# Design review: a minibinder against a bacterial DUF2147 domain-containing protein

The starting design is a 64-residue helical minibinder that rests its third helix and C-terminal tail against the strands and loops of a bacterial DUF2147 domain-containing protein. All structures and binding effects here are computed rather than measured.

Target sequence: MRNFLTTIVLVLAVSLSAHAQSIVGKWKTIDDSTGKEKSIVEIYEKDGKYYGQVKKLLNPSKPNPKCDNCEGDEKGKPIEGLVIIKDLQKKGSEYTGGKITDPESGKQYKCTVKLNGKDKLDVRGYIGLSLIGRTQTWKKAD

Starting design: SRYFSEENLEYVKELIEELVKKGMSEEDARKLVELVERLYAEGEYDALFEIMEMLKDILKFKGV

Predicted structure:
Amino acid sequence: MRNFLTTIVLVLAVSLSAHAQSIVGKWKTIDDSTGKEKSIVEIYEKDGKYYGQVKKLLNPSKPNPKCDNCEGDEKGKPIEGLVIIKDLQKKGSEYTGGKITDPESGKQYKCTVKLNGKDKLDVRGYIGLSLIGRTQTWKKAD
Amino acid sequence: SRYFSEENLEYVKELIEELVKKGMSEEDARKLVELVERLYAEGEYDALFEIMEMLKDILKFKGV
Repeated sequence: MRNFLTTIVLVLAVSLSAHAQSIVGKWKTIDDSTGKEKSIVEIYEKDGKYYGQVKKLLNPSKPNPKCDNCEGDEKGKPIEGLVIIKDLQKKGSEYTGGKITDPESGKQYKCTVKLNGKDKLDVRGYIGLSLIGRTQTWKKAD
Repeated sequence: SRYFSEENLEYVKELIEELVKKGMSEEDARKLVELVERLYAEGEYDALFEIMEMLKDILKFKGV
């Protein structure tokens, strides 16, 4: 009886831990030059991959800014609602293999994402060699 | 073939310093400087021009 109860508790604890360690949710992005919150991006899972959608621009310089330089179907669409992070795959503690679009320039970069503690997210964009990149730290919005 | 000047080498190092200010790790910056200096000493100028353009490109990444 004690061994059965111990087994049940261990299984439940493992299940809860797995669900608590995820990049899914809403994140506030920070403007590198001003230090102000810039947008809310929601990360979600679809078909085993992870995506990030701009949910709200917090301090836009003009009403309803658009992705004028985006490619394909995204060209000229409002930045609010764009899926700017695509195709991340979870590999251990990192989410890799994805791309991120800068909606101001329309340029795409290779992307990795990693949890930074319980309330931060490190979003790294890079080009060519993995050394040529930079990381932004986003904060959980809830 | 294009020649990569000593002035271009200093400019690449300045771009790397700017990237450190914008979230490139110091370890990655050190490795990149070592690579760039080795390529320069070996006369691998086409690779250096490519690296310089990549550095200029990633510096433009501002996100949303």

On binder helix 3, M54, L55 and I58 meet the target's hydrophobic loop around I127 and I132. In the tail, F61 lies against target I100 and Y109, while V64 reaches target V54, I84 and P103. Helix 1 approaches target R134, and helix 2 touches target L131 and I132. Each trial mutates the parent sequence, meaning the best binder so far.

## Trial 1: F61→Y

F61→Y adds a hydroxyl to the tail ring that contacts target I100, D102, Y109, G125 and R134. Once it is made, the predicted interaction is about as strong as before, and the parent sequence stays. Tyrosine loses target I100 and G125 but keeps the backbone hydrogen bond to R134. New contacts elsewhere, including binder L19 against target R134, may offset the losses.

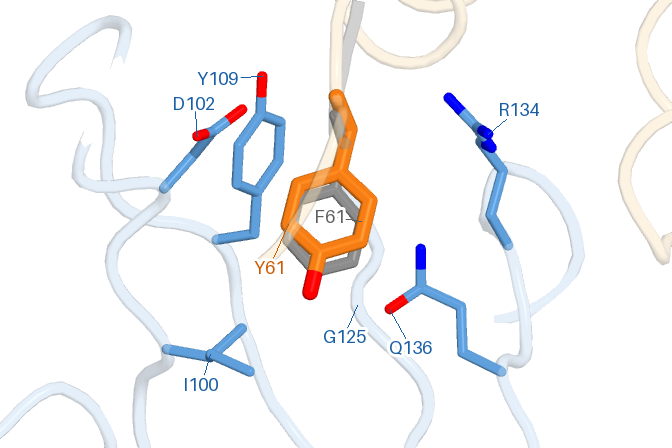
F61→Y, with the old side chain in gray, the new one in orange, and target residues including I100, Y109 and R134 in blue. The close-ups each come from a single predicted structure, whose polar contacts are dashed; some don't hold up in repeat predictions, and the text doesn't count them.

## Trial 2: G23→Y

Binder G23, in the loop after helix 1, forms a backbone hydrogen bond with target T135. Status of G23→Y: predicted affinity greatly diminished versus the parent sequence. The variant cannot be placed reliably on the target. The turn may need glycine's flexibility or small size, and G23 stays.

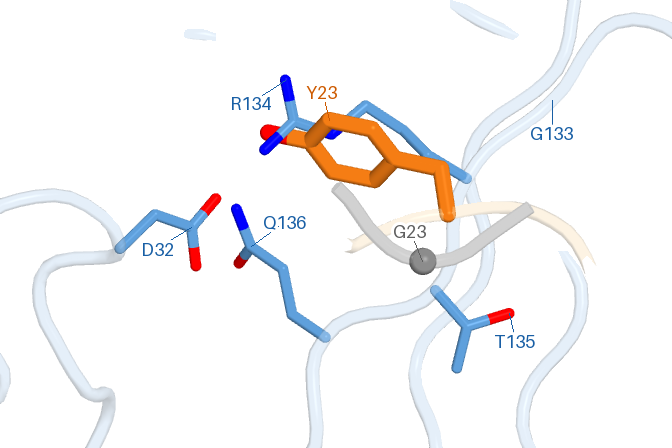
G23→Y laid onto the earlier design's pose, near target G133, R134 and T135.

## Trial 3: M24→H

M24→H changes the next loop residue, which only grazes target L131 through R134. In this binder, the mutation is predicted to reduce binding, so it is dropped. No dependable binding geometry emerges, leaving the loss unexplained by contacts.

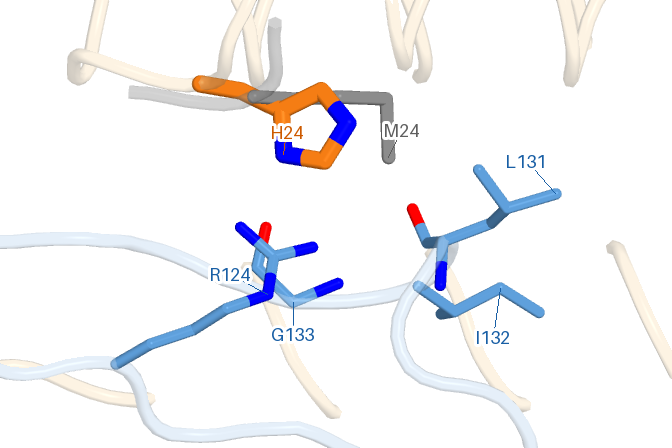
M24→H beside target R124, L131, I132 and G133.

## Trial 4: M54→N

Binder M54, on helix 3, leans against target I127 and I132. Once M54→N is made, the modelled interaction is greatly strengthened, and the mutation enters the parent sequence. Asparagine touches the same isoleucines, while binder I51 gains target L129 and binder L19 gains target R134. Binder K22 and G23 lose backbone hydrogen bonds, and D28 loses its salt bridge to target R124. The shorter side chain may let the helix settle better against the target loop.

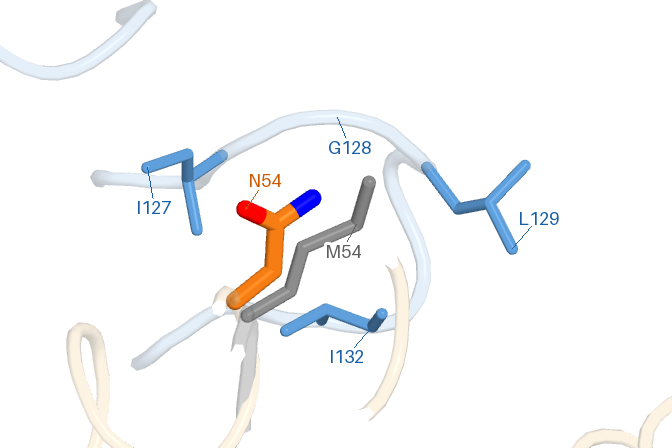
M54→N beside target I127, G128, L129 and I132.

## Trial 5: G63→F

Binder G63, in the tail, hydrogen-bonds through its backbone to target K38 and D102. Status of G63→F: predicted affinity improved over the parent sequence, and the mutation is carried forward. The bond to K38 remains, and the ring contacts target I100, V123, R134, T135 and Q136. Covering this partly hydrophobic strand surface probably outweighs the backbone hydrogen bonds lost nearby.

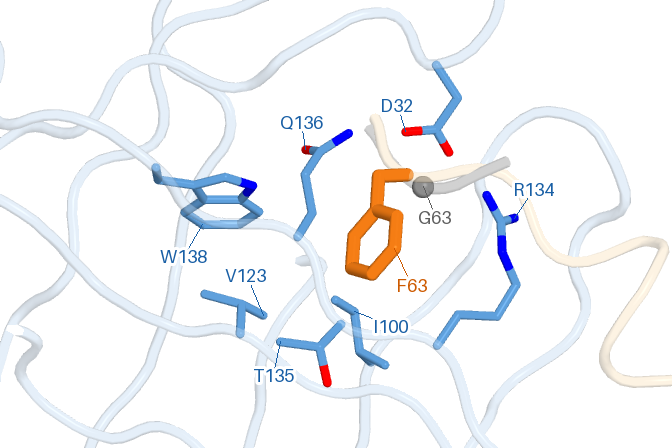
G63→F among target I100, V123, R134, T135 and Q136.

## Trial 6: F61→I

F61→I puts a branched aliphatic side chain in place of the ring now touching target I100, D102, Y109 and G125. In this binder, it sharply reduces computed binding and is set aside. Isoleucine contacts target Y109 and R134 but misses I100, D102 and G125, and binder I51 leaves target L129. Hydrophobicity alone seems insufficient here.

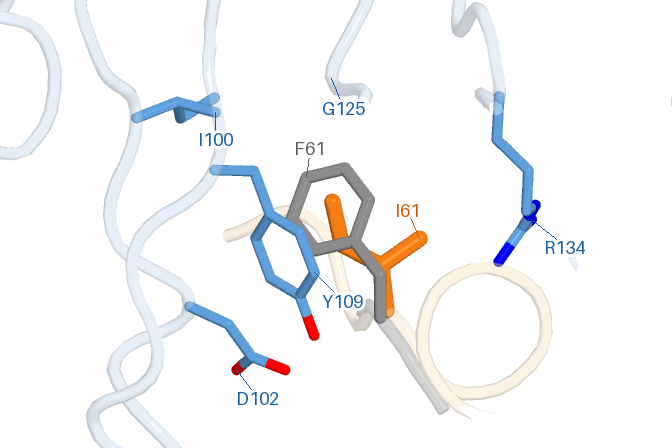
F61→I with target I100, D102, Y109, G125 and R134.

## Trial 7: F61→V

F61→V places a smaller branched residue at the same site beside target I100 and Y109. Once it is made, the predicted interaction is undermined, so F61 stays. Valine touches target D102, Y109 and R134 but appears too short to reach I100. Binder I58 gains a backbone hydrogen bond to target R134, which might explain why valine costs less than isoleucine.

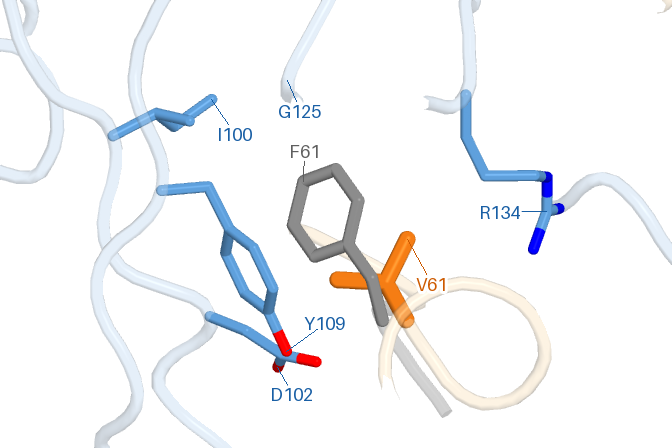
F61→V with target I100, D102, Y109, G125 and R134.

## Trial 8: D57→S

Binder D57, on helix 3, forms a salt bridge with target K107, hydrogen-bonds to Y109 and touches I127. Status of D57→S: computed affinity improved, and serine joins the parent sequence. It gives up target K107 and I127 but bonds to Y109 through both backbone and side chain. A small polar residue may fit against that tyrosine well enough to make the charge pair dispensable.

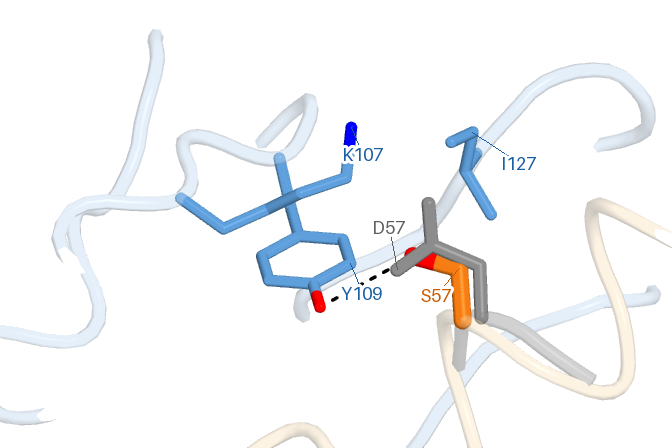
D57→S near target K107, Y109 and I127.

## Trial 9: N54→Y

N54→Y introduces a large ring where the binder's asparagine meets target I127 and I132. In this binder, it is expected to reduce binding severely, and N54 is kept. The variant's position on the target is uncertain, so crowding of the target loop is only a plausible explanation.

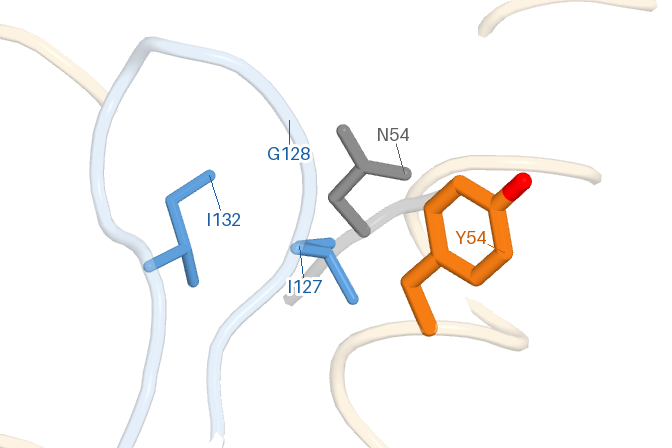
N54→Y beside target I127, G128 and I132.

## Trial 10: N54→M

N54→M restores the original residue at that same contact with target I127 and I132. Once it is made, the modelled interaction is badly undermined, and the parent sequence stands. Methionine still touches both isoleucines, and binder K31 gains target L131, but binder I51 loses target L129. This mirrors trial 4 and suggests that a compact residue at 54 helps I51 reach the loop.

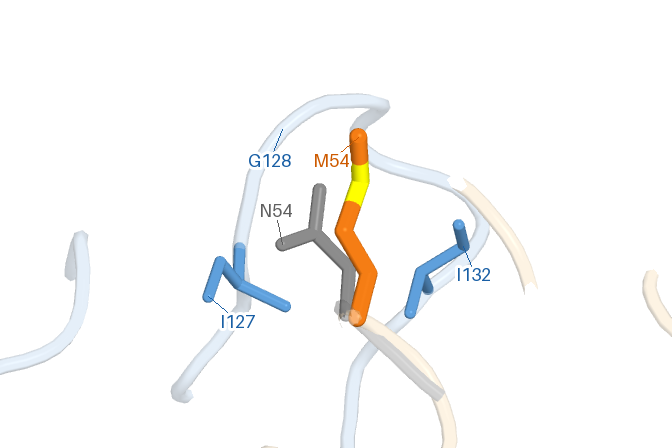
N54→M beside target I127, G128 and I132.

## Trial 11: F61→N

Binder F61 now rests against target I100, D102 and Y109. Status of F61→N: predicted affinity greatly diminished, so the mutation is discarded. Asparagine keeps target D102, Y109 and the backbone bond to R134 but loses I100, and binder I58 loses target I127. Some starting contacts return at binder G23, D28 and K31, apparently without making up for the missing nonpolar ring.

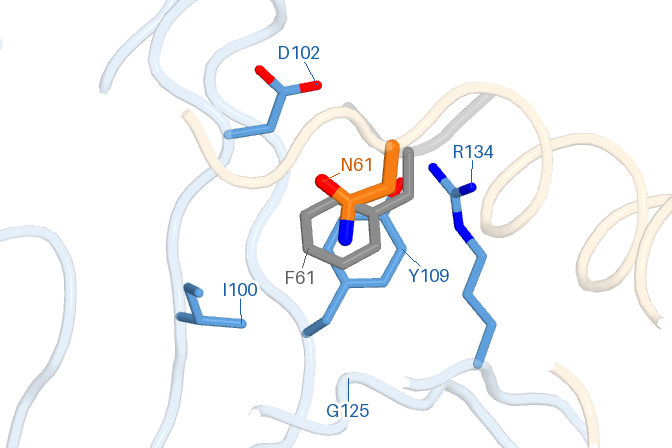
F61→N with target I100, D102, Y109, G125 and R134.

## Trial 12: K31→E

K31→E reverses the charge of a helix 2 residue that only brushes target L131. In this binder, it does not appreciably alter predicted binding and is not adopted. Glutamate lies against L131 but gains no salt bridge, suggesting that charge matters little at this edge.

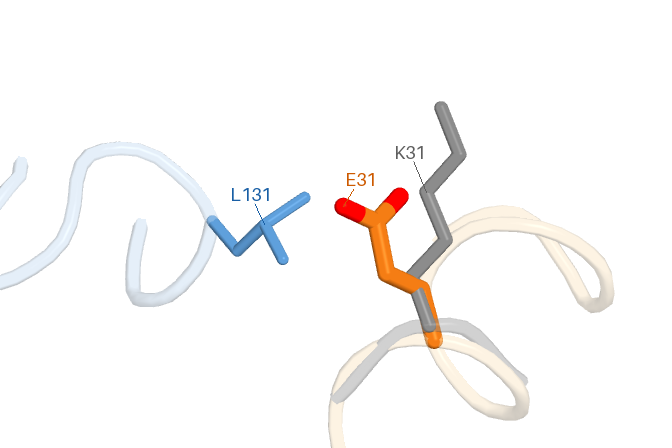
K31→E next to target L131.

## Trial 13: K60→E

Binder K60 ends helix 3 and makes marginal contact with target D102. Once K60→E is made, the computed interaction is preserved at about the level of the parent sequence, which keeps K60. Glutamate forms a salt bridge with target K107. The cost of taking water away from both charges may cancel their attraction.

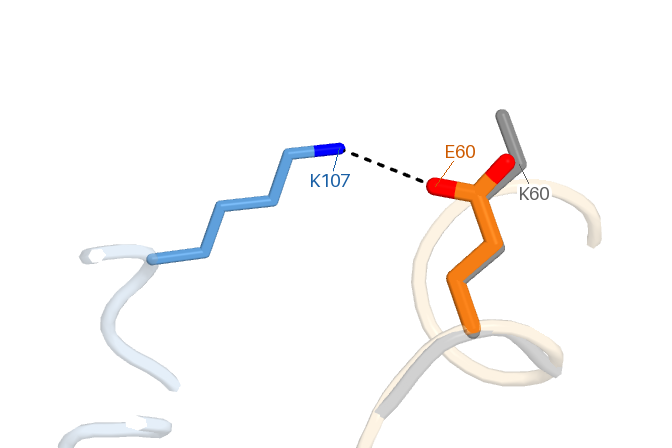
K60→E next to target K107.

## Trial 14: F61→Y

F61→Y is now made alongside N54, S57 and F63, with the original ring touching target I100, D102 and Y109. Status of the mutation: predicted affinity greatly diminished versus the parent sequence, so F61 remains. Tyrosine again loses target I100, and binder I58 loses target Y126. The same mutation is neutral in trial 1, so the revised interface may leave less room for a hydroxyl, though no single earlier mutation can be held responsible.

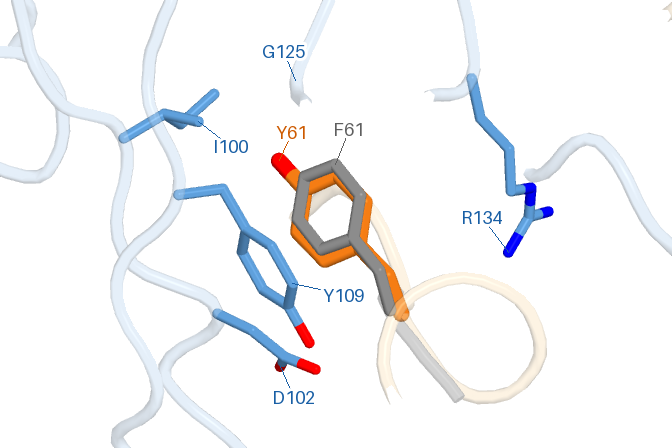
F61→Y with target I100, D102, Y109, G125 and R134.

## Trial 15: L19→K

L19→K puts a positive charge on helix 1, where leucine lies against target R134. In this binder, it strongly reduces modelled binding and is dropped. Lysine hydrogen-bonds to the backbone of target G133 but sits close to the positive R134. Repulsion and the loss of leucine's packing probably outweigh the new bond.

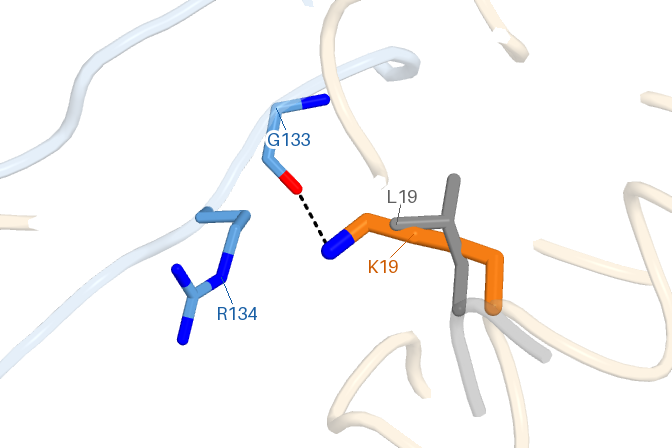
L19→K near target G133 and R134.

## Trial 16: K62→R

Binder K62, in the tail, makes a backbone hydrogen bond to target D102 and a salt bridge with E104. Once K62→R is made, the predicted interaction is essentially preserved, and the parent sequence keeps lysine. Arginine makes both contacts, so either positive side chain appears to serve.

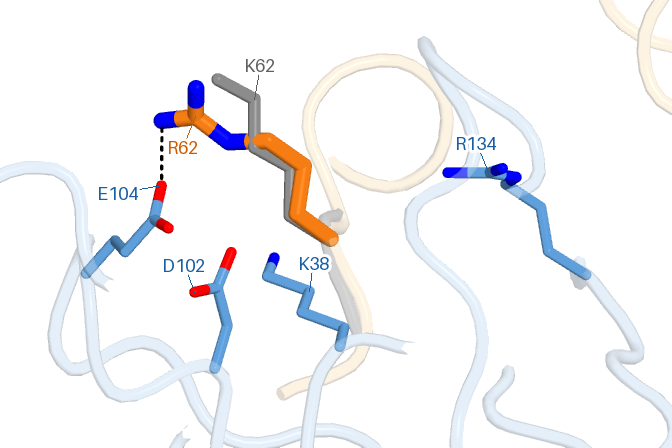
K62→R among target K38, D102, E104 and R134.

## The design with M54→N, D57→S and G63→F

The best design carries these three mutations. It has a confidently modelled interface and is predicted to bind far better than the starting design.

Final design: SRYFSEENLEYVKELIEELVKKGMSEEDARKLVELVERLYAEGEYDALFEIMENLKSILKFKFV

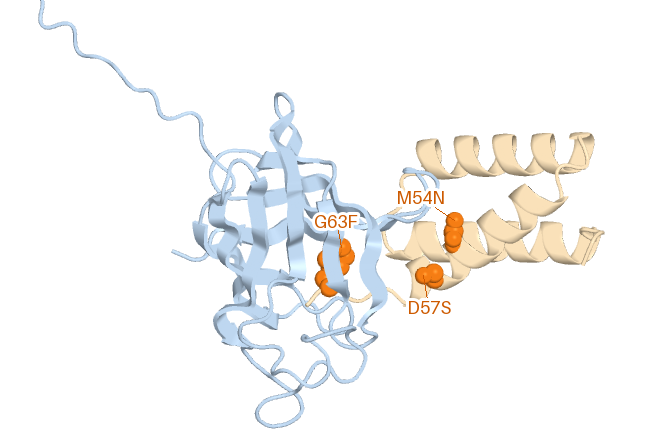
The whole final complex, with the target in pale blue, the binder in pale orange, and binder N54, S57 and F63 as orange spheres.

## What this target wants from a binder

The predictions favor a tail with phenylalanine at binder positions 61 and 63, both reaching target I100. Every replacement tried at 61 loses that contact: aliphatic and small polar residues do worse, and tyrosine is tolerated only in the starting design.

On helix 3, they favor compact polar residues, with asparagine at 54 beside target I127 and I132, and serine at 57 bonding to target Y109. Hydrophobic binder residues I51, L55, I58 and V64 supply much of the remaining contact, although no trial tests them. Near target R134 and T135, the predictions favor keeping binder L19, G23 and M24.

The changes to avoid are long or bulky side chains at binder position 54, a large ring at 23 and a positive charge at 19. Charge reversal at 31 or 60 and arginine at 62 leave predicted binding about the same, so shape and fit appear to offer more on this surface than added salt bridges.